# Editing a minibinder against a GIY-YIG domain-containing protein

A tyrosine on a strand of the target, a GIY-YIG domain-containing protein, offers a binder both an aromatic ring to lean on and a backbone to hydrogen-bond with. A 90-residue minibinder covers this site, mainly with its second and third helices.

Target sequence: MKQAYIYILFNKPNGTLYVGVTSNLIKRIYEHKNKVADGFTKKYGVDKLGYYEIFDDIENAILRDKQLKGGSRAKKLELIINSNPNWRDLYEDLV

Starting binder: ESRLARKARRFARSGRLQLATFILSQLVQESPNEDFRAGFRKYLRLLRAGRRSRRAARQARRMRAALVLYAVNPGGRRAAARRMRRLLRQ

In silico complex, binder last:
Amino acid sequence: MKQAYIYILFNKPNGTLYVGVTSNLIKRIYEHKNKVADGFTKKYGVDKLGYYEIFDDIENAILRDKQLKGGSRAKKLELIINSNPNWRDLYEDLV
Amino acid sequence: ESRLARKARRFARSGRLQLATFILSQLVQESPNEDFRAGFRKYLRLLRAGRRSRRAARQARRMRAALVLYAVNPGGRRAAARRMRRLLRQ
Repeated sequence: MKQAYIYILFNKPNGTLYVGVTSNLIKRIYEHKNKVADGFTKKYGVDKLGYYEIFDDIENAILRDKQLKGGSRAKKLELIINSNPNWRDLYEDLV
Repeated sequence: ESRLARKARRFARSGRLQLATFILSQLVQESPNEDFRAGFRKYLRLLRAGRRSRRAARQARRMRAALVLYAVNPGGRRAAARRMRRLLRQ
């Protein structure tokens, strides 16, 4: 089974957000944390995992990624707060 | 393996459903069992539908329980698989 993930990163509670899609969640967040994944997340220190969703194929994950990127900041905040109200770095629970 | 499955149950019971779902996704990738794989795929669809449907949310909870039972109890896998197949037909 090929799984895919969308994720939202943050730098601090209610801070800067970044939306991404990947086939390997743990590896991709590690790359962001080590500043080797993306110039934006490197520049603004956006490397904490606030929210993610799992898909059974990449095409549906890409559609969701586009939906979130085209949507409001408020919608992204709602997704984080509903499941992660204390703004924990969820990466710590995955490793 | 059983350690991860017990983590999934603990996270599910405590309401940390994203973590429980993530662990199940890892266990499914390593499993050859088609009921477990199909059940997990249906579970993901039910989770998304459950954002707008109370019926789908209830079905997601039922499927999650069956997936967890399959993962944590090697001796009960046949019963868990039967439950998953029933939920797949709904």

That tyrosine is target Y52. Each trial edits the working design, the best binder so far, and is compared with it. All structures, and all verdicts on whether an edit helps, harms or leaves binding unchanged, come from computation rather than measurement.

## Trial 1: L44K

With L44K, the modelled interaction gets much weaker. Binder L44, in helix 3, rests against target I54, F55 and D56, whereas the variant has no reliable placement. Burying a charge beside I54 and F55 probably costs more than the nearby aspartate repays.

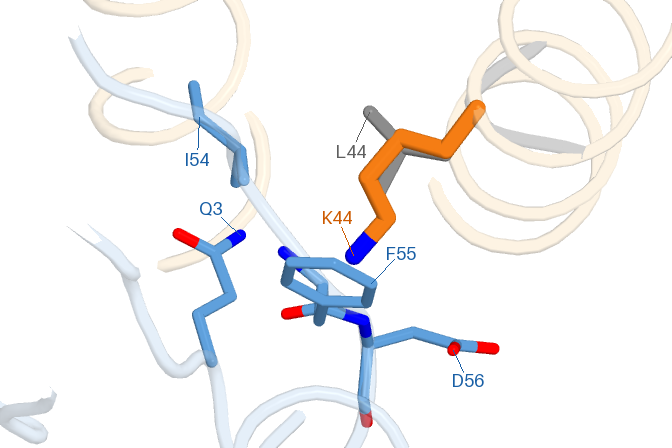
L44K on the earlier pose, with the old side chain gray, the new one orange and target Q3, I54, F55 and D56 blue. Throughout, dashed lines are the polar contacts of just the one model drawn; some don't hold up in repeat predictions, and the text doesn't count them.

## Trial 2: S25N/Q29M

S25N/Q29M ranks far lower. Both original residues hydrogen-bond to target Q3 from helix 2. Methionine cannot replace the glutamine's bonding and asparagine changes the serine's reach, but the resulting complex is too uncertain to show which matters.

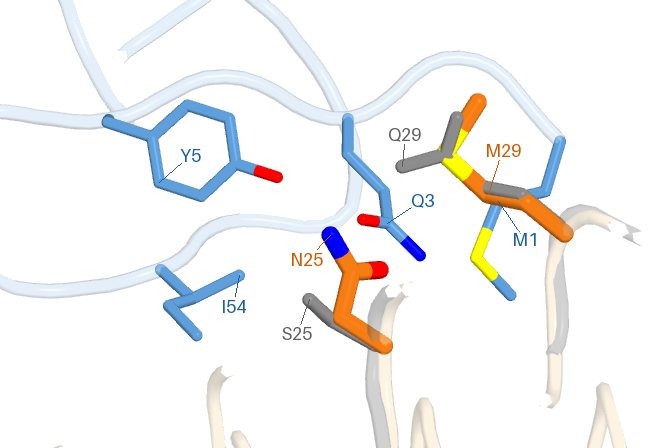
S25N/Q29M on the earlier pose, beside target M1, Q3, Y5 and I54.

## Trial 3: F22Q

F22Q is predicted to destabilize the complex severely. Binder F22, in helix 2, nestles among target Y5, L25, I26, Y52, I54 and L94. A polar amide seems a poor match for this hydrophobic pocket, and no dependable binding mode emerges.

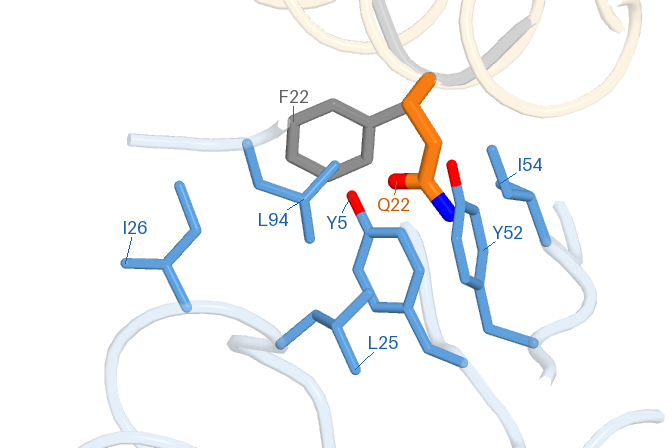
F22Q on the earlier pose, among target Y5, I26, Y52 and L94.

## Trial 4: F22R/R48M

F22R/R48M underperforms badly in silico, leaving the binder's position unresolved. Arginine brings charge to the phenylalanine's pocket, while methionine replaces a helix 3 residue lying against target F55. The first looks more damaging, though the pair cannot be separated.

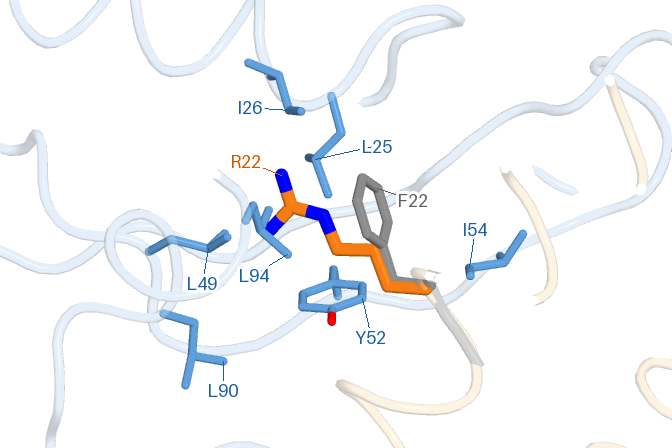
F22R on the earlier pose, among target L25, I26, Y52 and L94.

## Trial 5: F40Y

F40Y sends the design far down the ranking. Binder F40, in helix 3, contacts target M1. The added hydroxyl may be hard to accommodate there, but the variant's structure is too doubtful to confirm this.

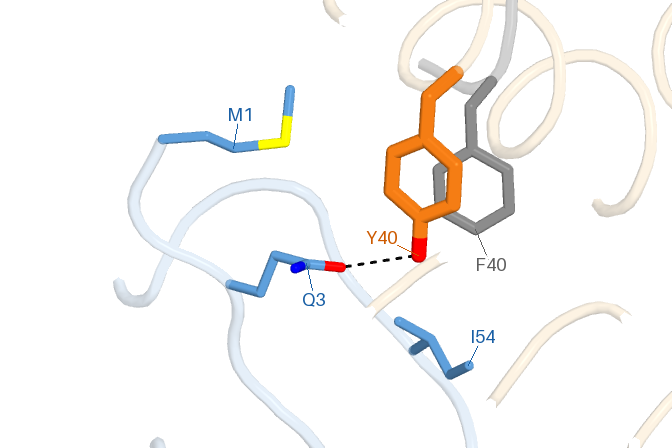
F40Y near target M1, Q3 and I54.

## Trial 6: F22I/R51F

F22I/R51F greatly weakens the modelled interaction, and the binder finds no settled position. Isoleucine lacks the ring that fills the pocket. Replacing binder R51, in helix 3, also removes a salt bridge to target E53 and a hydrogen bond to target Y51. Either edit could be responsible.

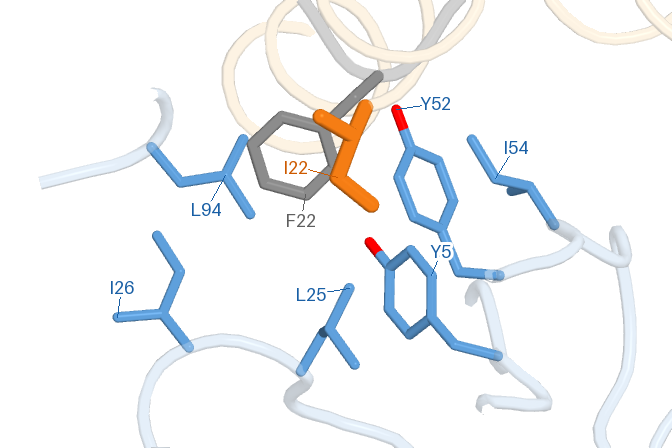
F22I among target Y5, I26, Y52 and L94.

## Trial 7: F22S

The F22S variant ranks much lower and cannot be placed with confidence. Serine would leave the space between target Y5, I26 and L94 largely empty. Together with F22Q, this suggests that the pocket needs nonpolar bulk.

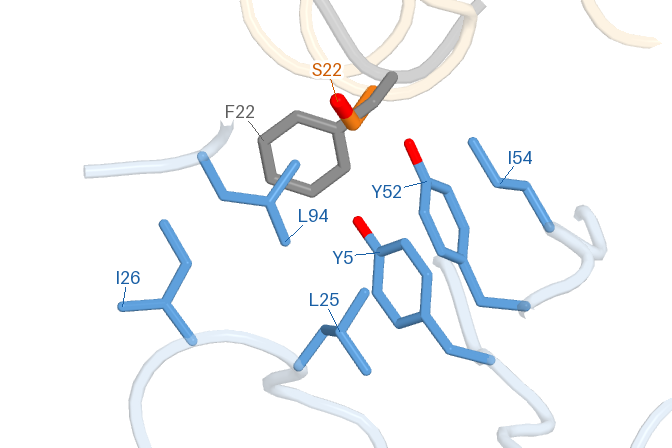
F22S on the earlier pose, facing target Y5, I26, Y52 and L94.

## Trial 8: S25D

For S25D, the prediction is a strongly destabilized complex of uncertain geometry. Binder S25 hydrogen-bonds to target Q3 and sits against target I54. A carboxylate may be costly to strip of water so near that isoleucine.

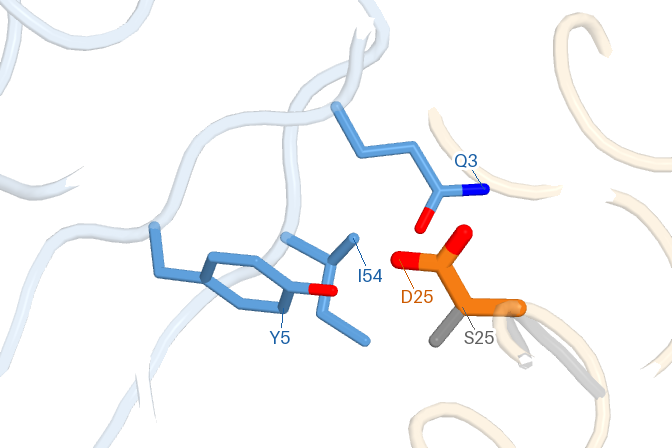
S25D on the earlier pose, beside target Q3, Y5 and I54.

## Trial 9: Q18L/S25L

In silico, Q18L/S25L underperforms by a wide margin, so the starting binder remains the working design. The original helix 2 side chains hydrogen-bond to the target, Q18 to the Y52 backbone and S25 to Q3. Leucine side chains cannot, but without a trustworthy structure the cause stays open.

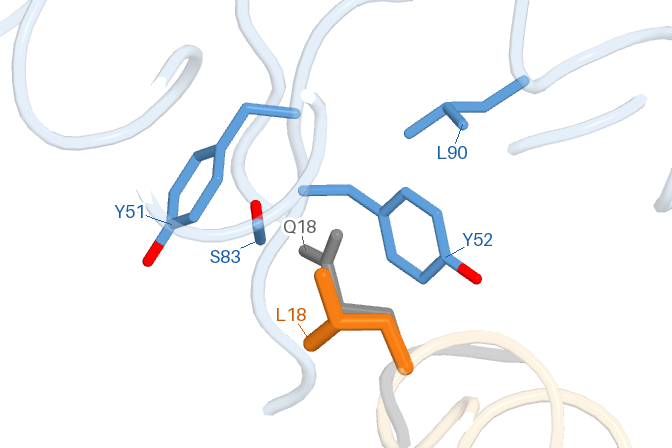
Q18L on the earlier pose, near target Y51, Y52, S83 and L90.

## Trial 10: Q18L/R37Q

Q18L/R37Q ranks higher, and both edits carry forward. Binder L18 gives up the glutamine's side-chain hydrogen bond, keeps its backbone bond to target Y52, and lies against target Y51, Y52 and S83. Binder position 37, in helix 3, only grazes target M1 before and after, and binder F22 loses contact with target I54. Broader packing by leucine is a plausible explanation, although neither edit is tested alone.

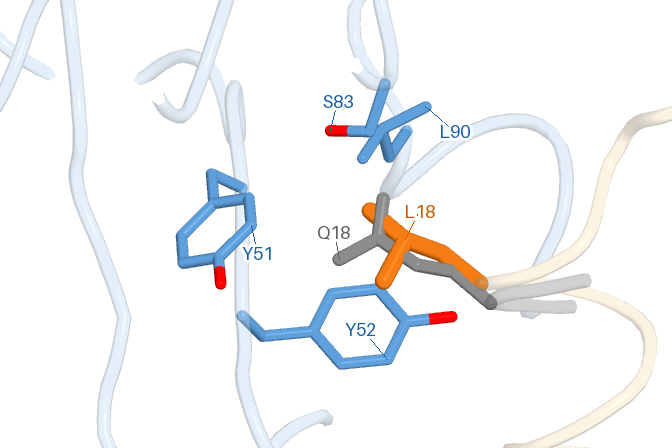
Q18L beside target Y51, Y52, S83 and L90.

## Trial 11: R16W

The modelled interaction gets far weaker with R16W. In the working design, the binder's loop residue R16 forms a salt bridge with target D93, despite the nearby positive charge of target R88. Tryptophan forfeits that bridge and adds rigid bulk, which may explain why no clear arrangement emerges.

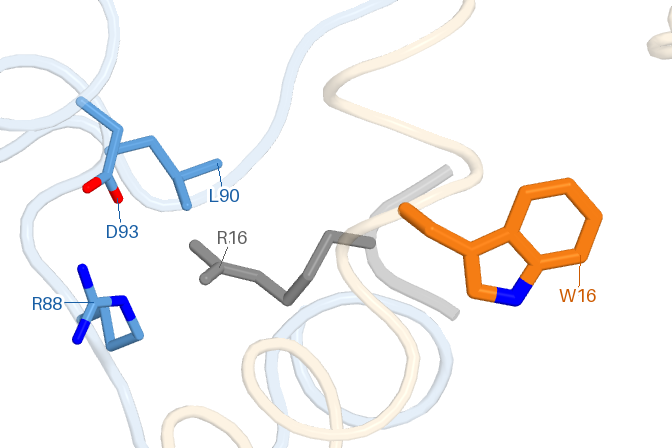
R16W on the earlier pose, near target R88, L90 and D93.

## Trial 12: R16V/R48I

R16V/R48I ranks far below the working design and yields no credible complex. The bridge to target D93 is again removed, and a shorter, branched residue replaces the arginine resting on target F55. This fits a role for binder R16 without isolating it.

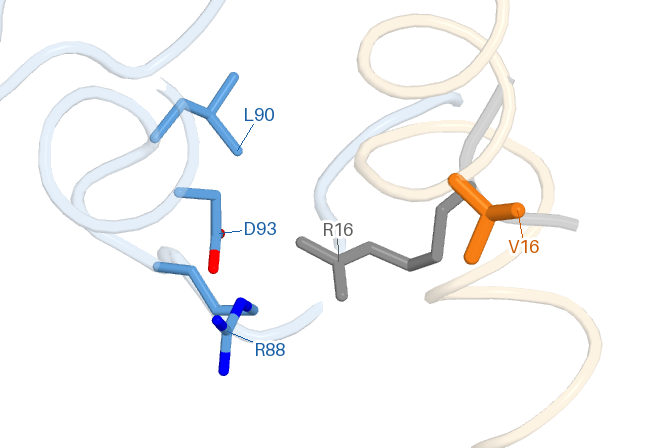
R16V on the earlier pose, near target R88, L90 and D93.

## Trial 13: L19F/R48F

L19F/R48F is predicted to destabilize the complex greatly. Binder L19, in helix 2, meets target D93, and binder R48 meets target F55. Rigid rings might crowd either spot, but the new contacts cannot be reliably determined.

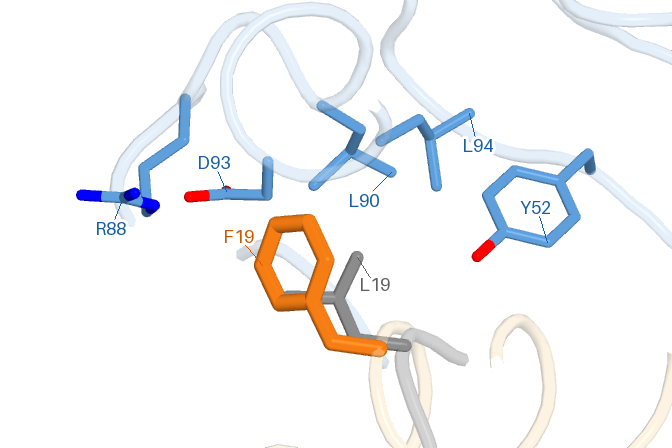
L19F on the earlier pose, beside target Y52, L90, D93 and L94.

## Trial 14: A20L

A20L outperforms the working design in silico and is kept. Neither residue at this helix 2 position touches the target consistently. Nearby, binder L19 gains contact with target L90, while binder L18 loses target S83. The effect may be indirect, and the contacts do not clearly explain it.

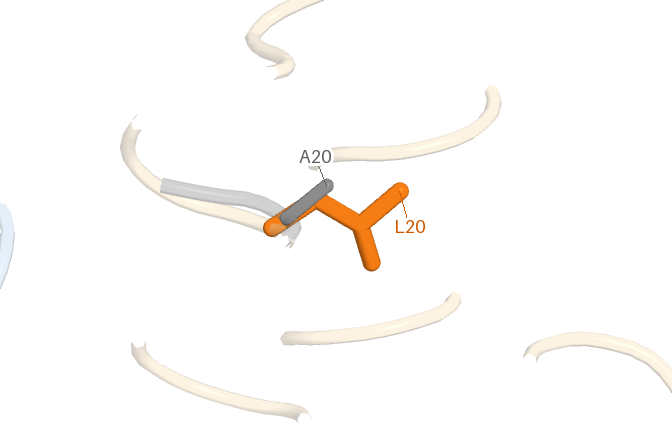
A20L, with no target residue close enough to draw.

## Trial 15: K7L/S25N

With K7L/S25N, the design ranks much lower. Binder K7, in helix 1, brushes target D93, L94 and V95, whereas L7 makes no lasting contact. Binder N25 keeps the serine's partners, target Q3 and I54, losing the backbone hydrogen bond to Q3 but adding a bond to target Y5. Binder L18 regains target S83. These modest shifts do not explain so large a drop.

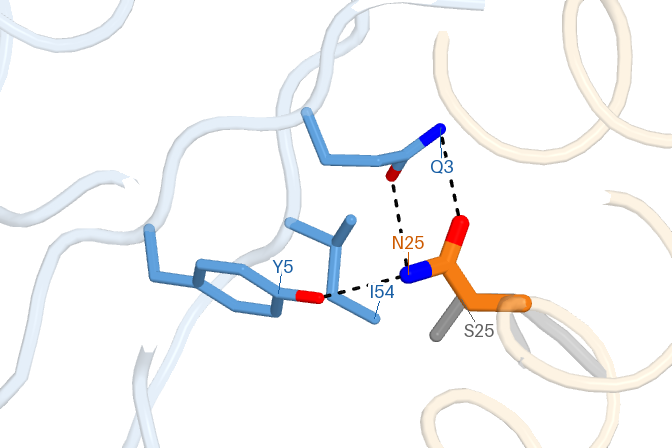
S25N beside target Q3, Y5 and I54.

## Trial 16: T21D

T21D makes the modelled interaction stronger and joins the working design. Both threonine and aspartate merely skim target I54 from helix 2. Elsewhere, binder S25 gains a hydrogen bond to target Y5, binder F40 reaches target I54, and binder R48 leaves target F55. A small resettling of the helices may be responsible.

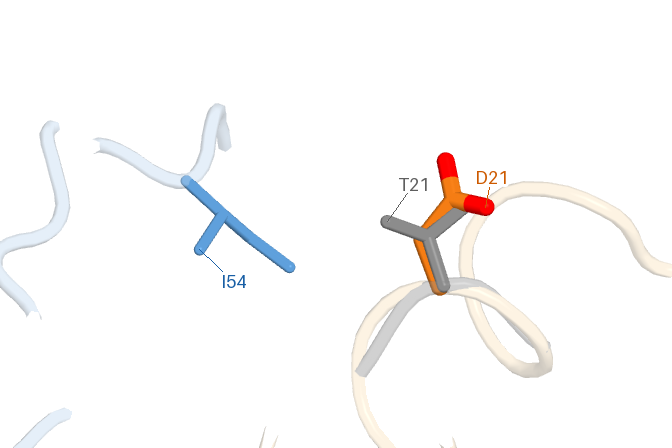
T21D next to target I54.

## Trial 17: L19A/S25L

L19A/S25L is predicted to stabilize the complex, and both edits are retained. Binder A19 gives up target L90 and L94, stays against target D93 and gains a backbone hydrogen bond to target Y52. Binder L25 trades the serine's hydrogen bonds for packing across target M1, Q3, Y5 and I54.

Among other shifts, binder L18 and R48 regain target S83 and F55 respectively, while binder Q26 loses its bond to target Y5. The leucine pair that fares poorly in trial 9 is now present, so its effect appears to depend on the surrounding edits.

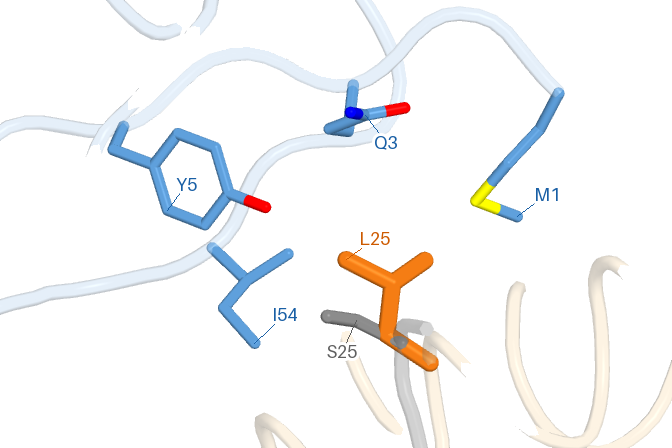
S25L among target M1, Q3, Y5 and I54.

## Trial 18: R51M

R51M leaves the ranking essentially unchanged and is not adopted. Methionine still touches target E53 and R64, but loses both the salt bridge to the former and the repulsion from the latter. These effects may roughly cancel.

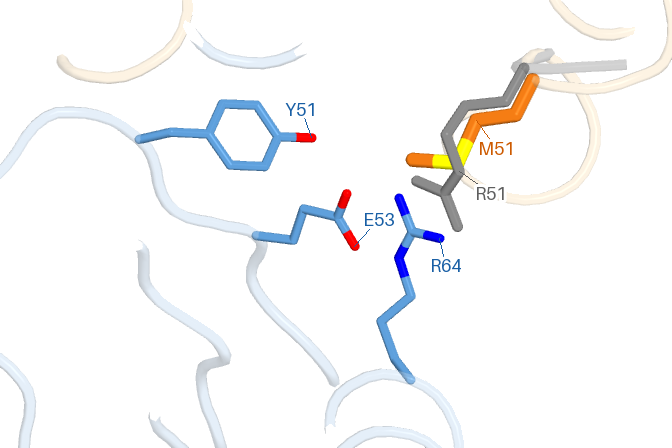
R51M near target Y51, E53 and R64.

## Trial 19: L18H/L44R

L18H/L44R underperforms heavily in silico, with no convincing docked arrangement. Histidine puts a polar ring where leucine meets target Y51, Y52 and S83, and arginine brings charge toward target I54 and F55. The latter echoes L44K, though both edits may contribute.

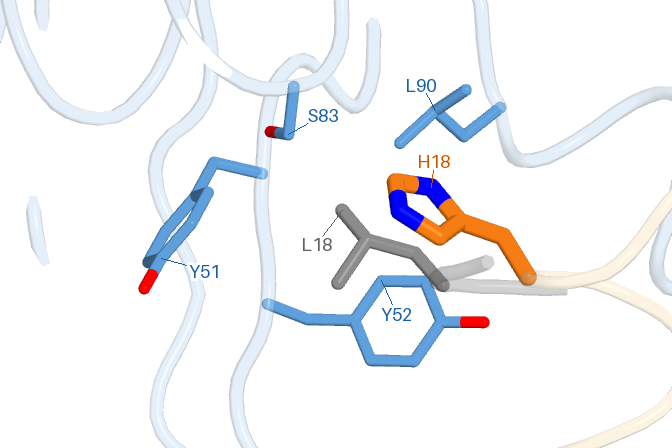
L18H beside target Y51, Y52, S83 and L90.

## The resulting design

The best design overall carries Q18L/L19A/A20L/T21D/S25L/R37Q and ranks far above the start.

Final binder: ESRLARKARRFARSGRLLALDFILLQLVQESPNEDFQAGFRKYLRLLRAGRRSRRAARQARRMRAALVLYAVNPGGRRAAARRMRRLLRQ

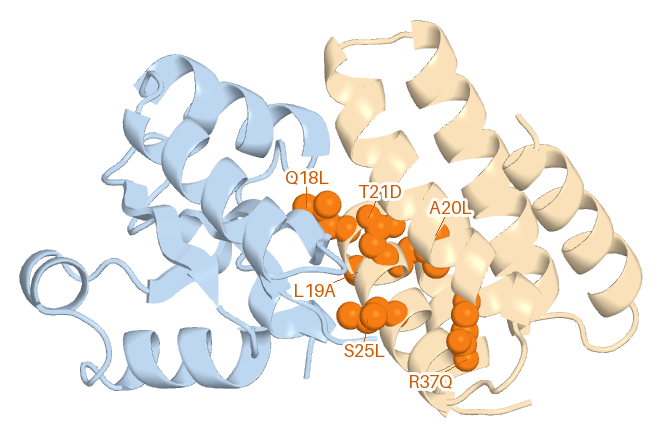
The whole final complex, with the target pale blue, the binder pale orange and side chains that differ from the start as orange spheres.

## What this target wants from a binder

The predictions favor a hydrophobic center. On binder helix 2, that means phenylalanine at 22 for the pocket of target Y5, I26, Y52 and L94, and leucine at 18 against target Y51 and Y52. Leucine at 25 is favored alongside alanine at 19, with the backbones of binder 18 and 19 bonding to target Y52. On helix 3, the preference is for phenylalanine at 40 against target M1 and leucine at 44 against target I54 and F55.

Around this center, the favored design pairs binder R16 with target D93, binder R41 with target D56 and binder Q29 with target Q3, and lays binder R48 against target F55. Binder position 51 accepts arginine or methionine. Leucine at 20 and aspartate at 21 are predicted to help despite little or no direct contact.

The predictions argue against a small or polar residue at binder position 22, positive charge at 44, aspartate at 25, tyrosine at 40 and tryptophan at 16.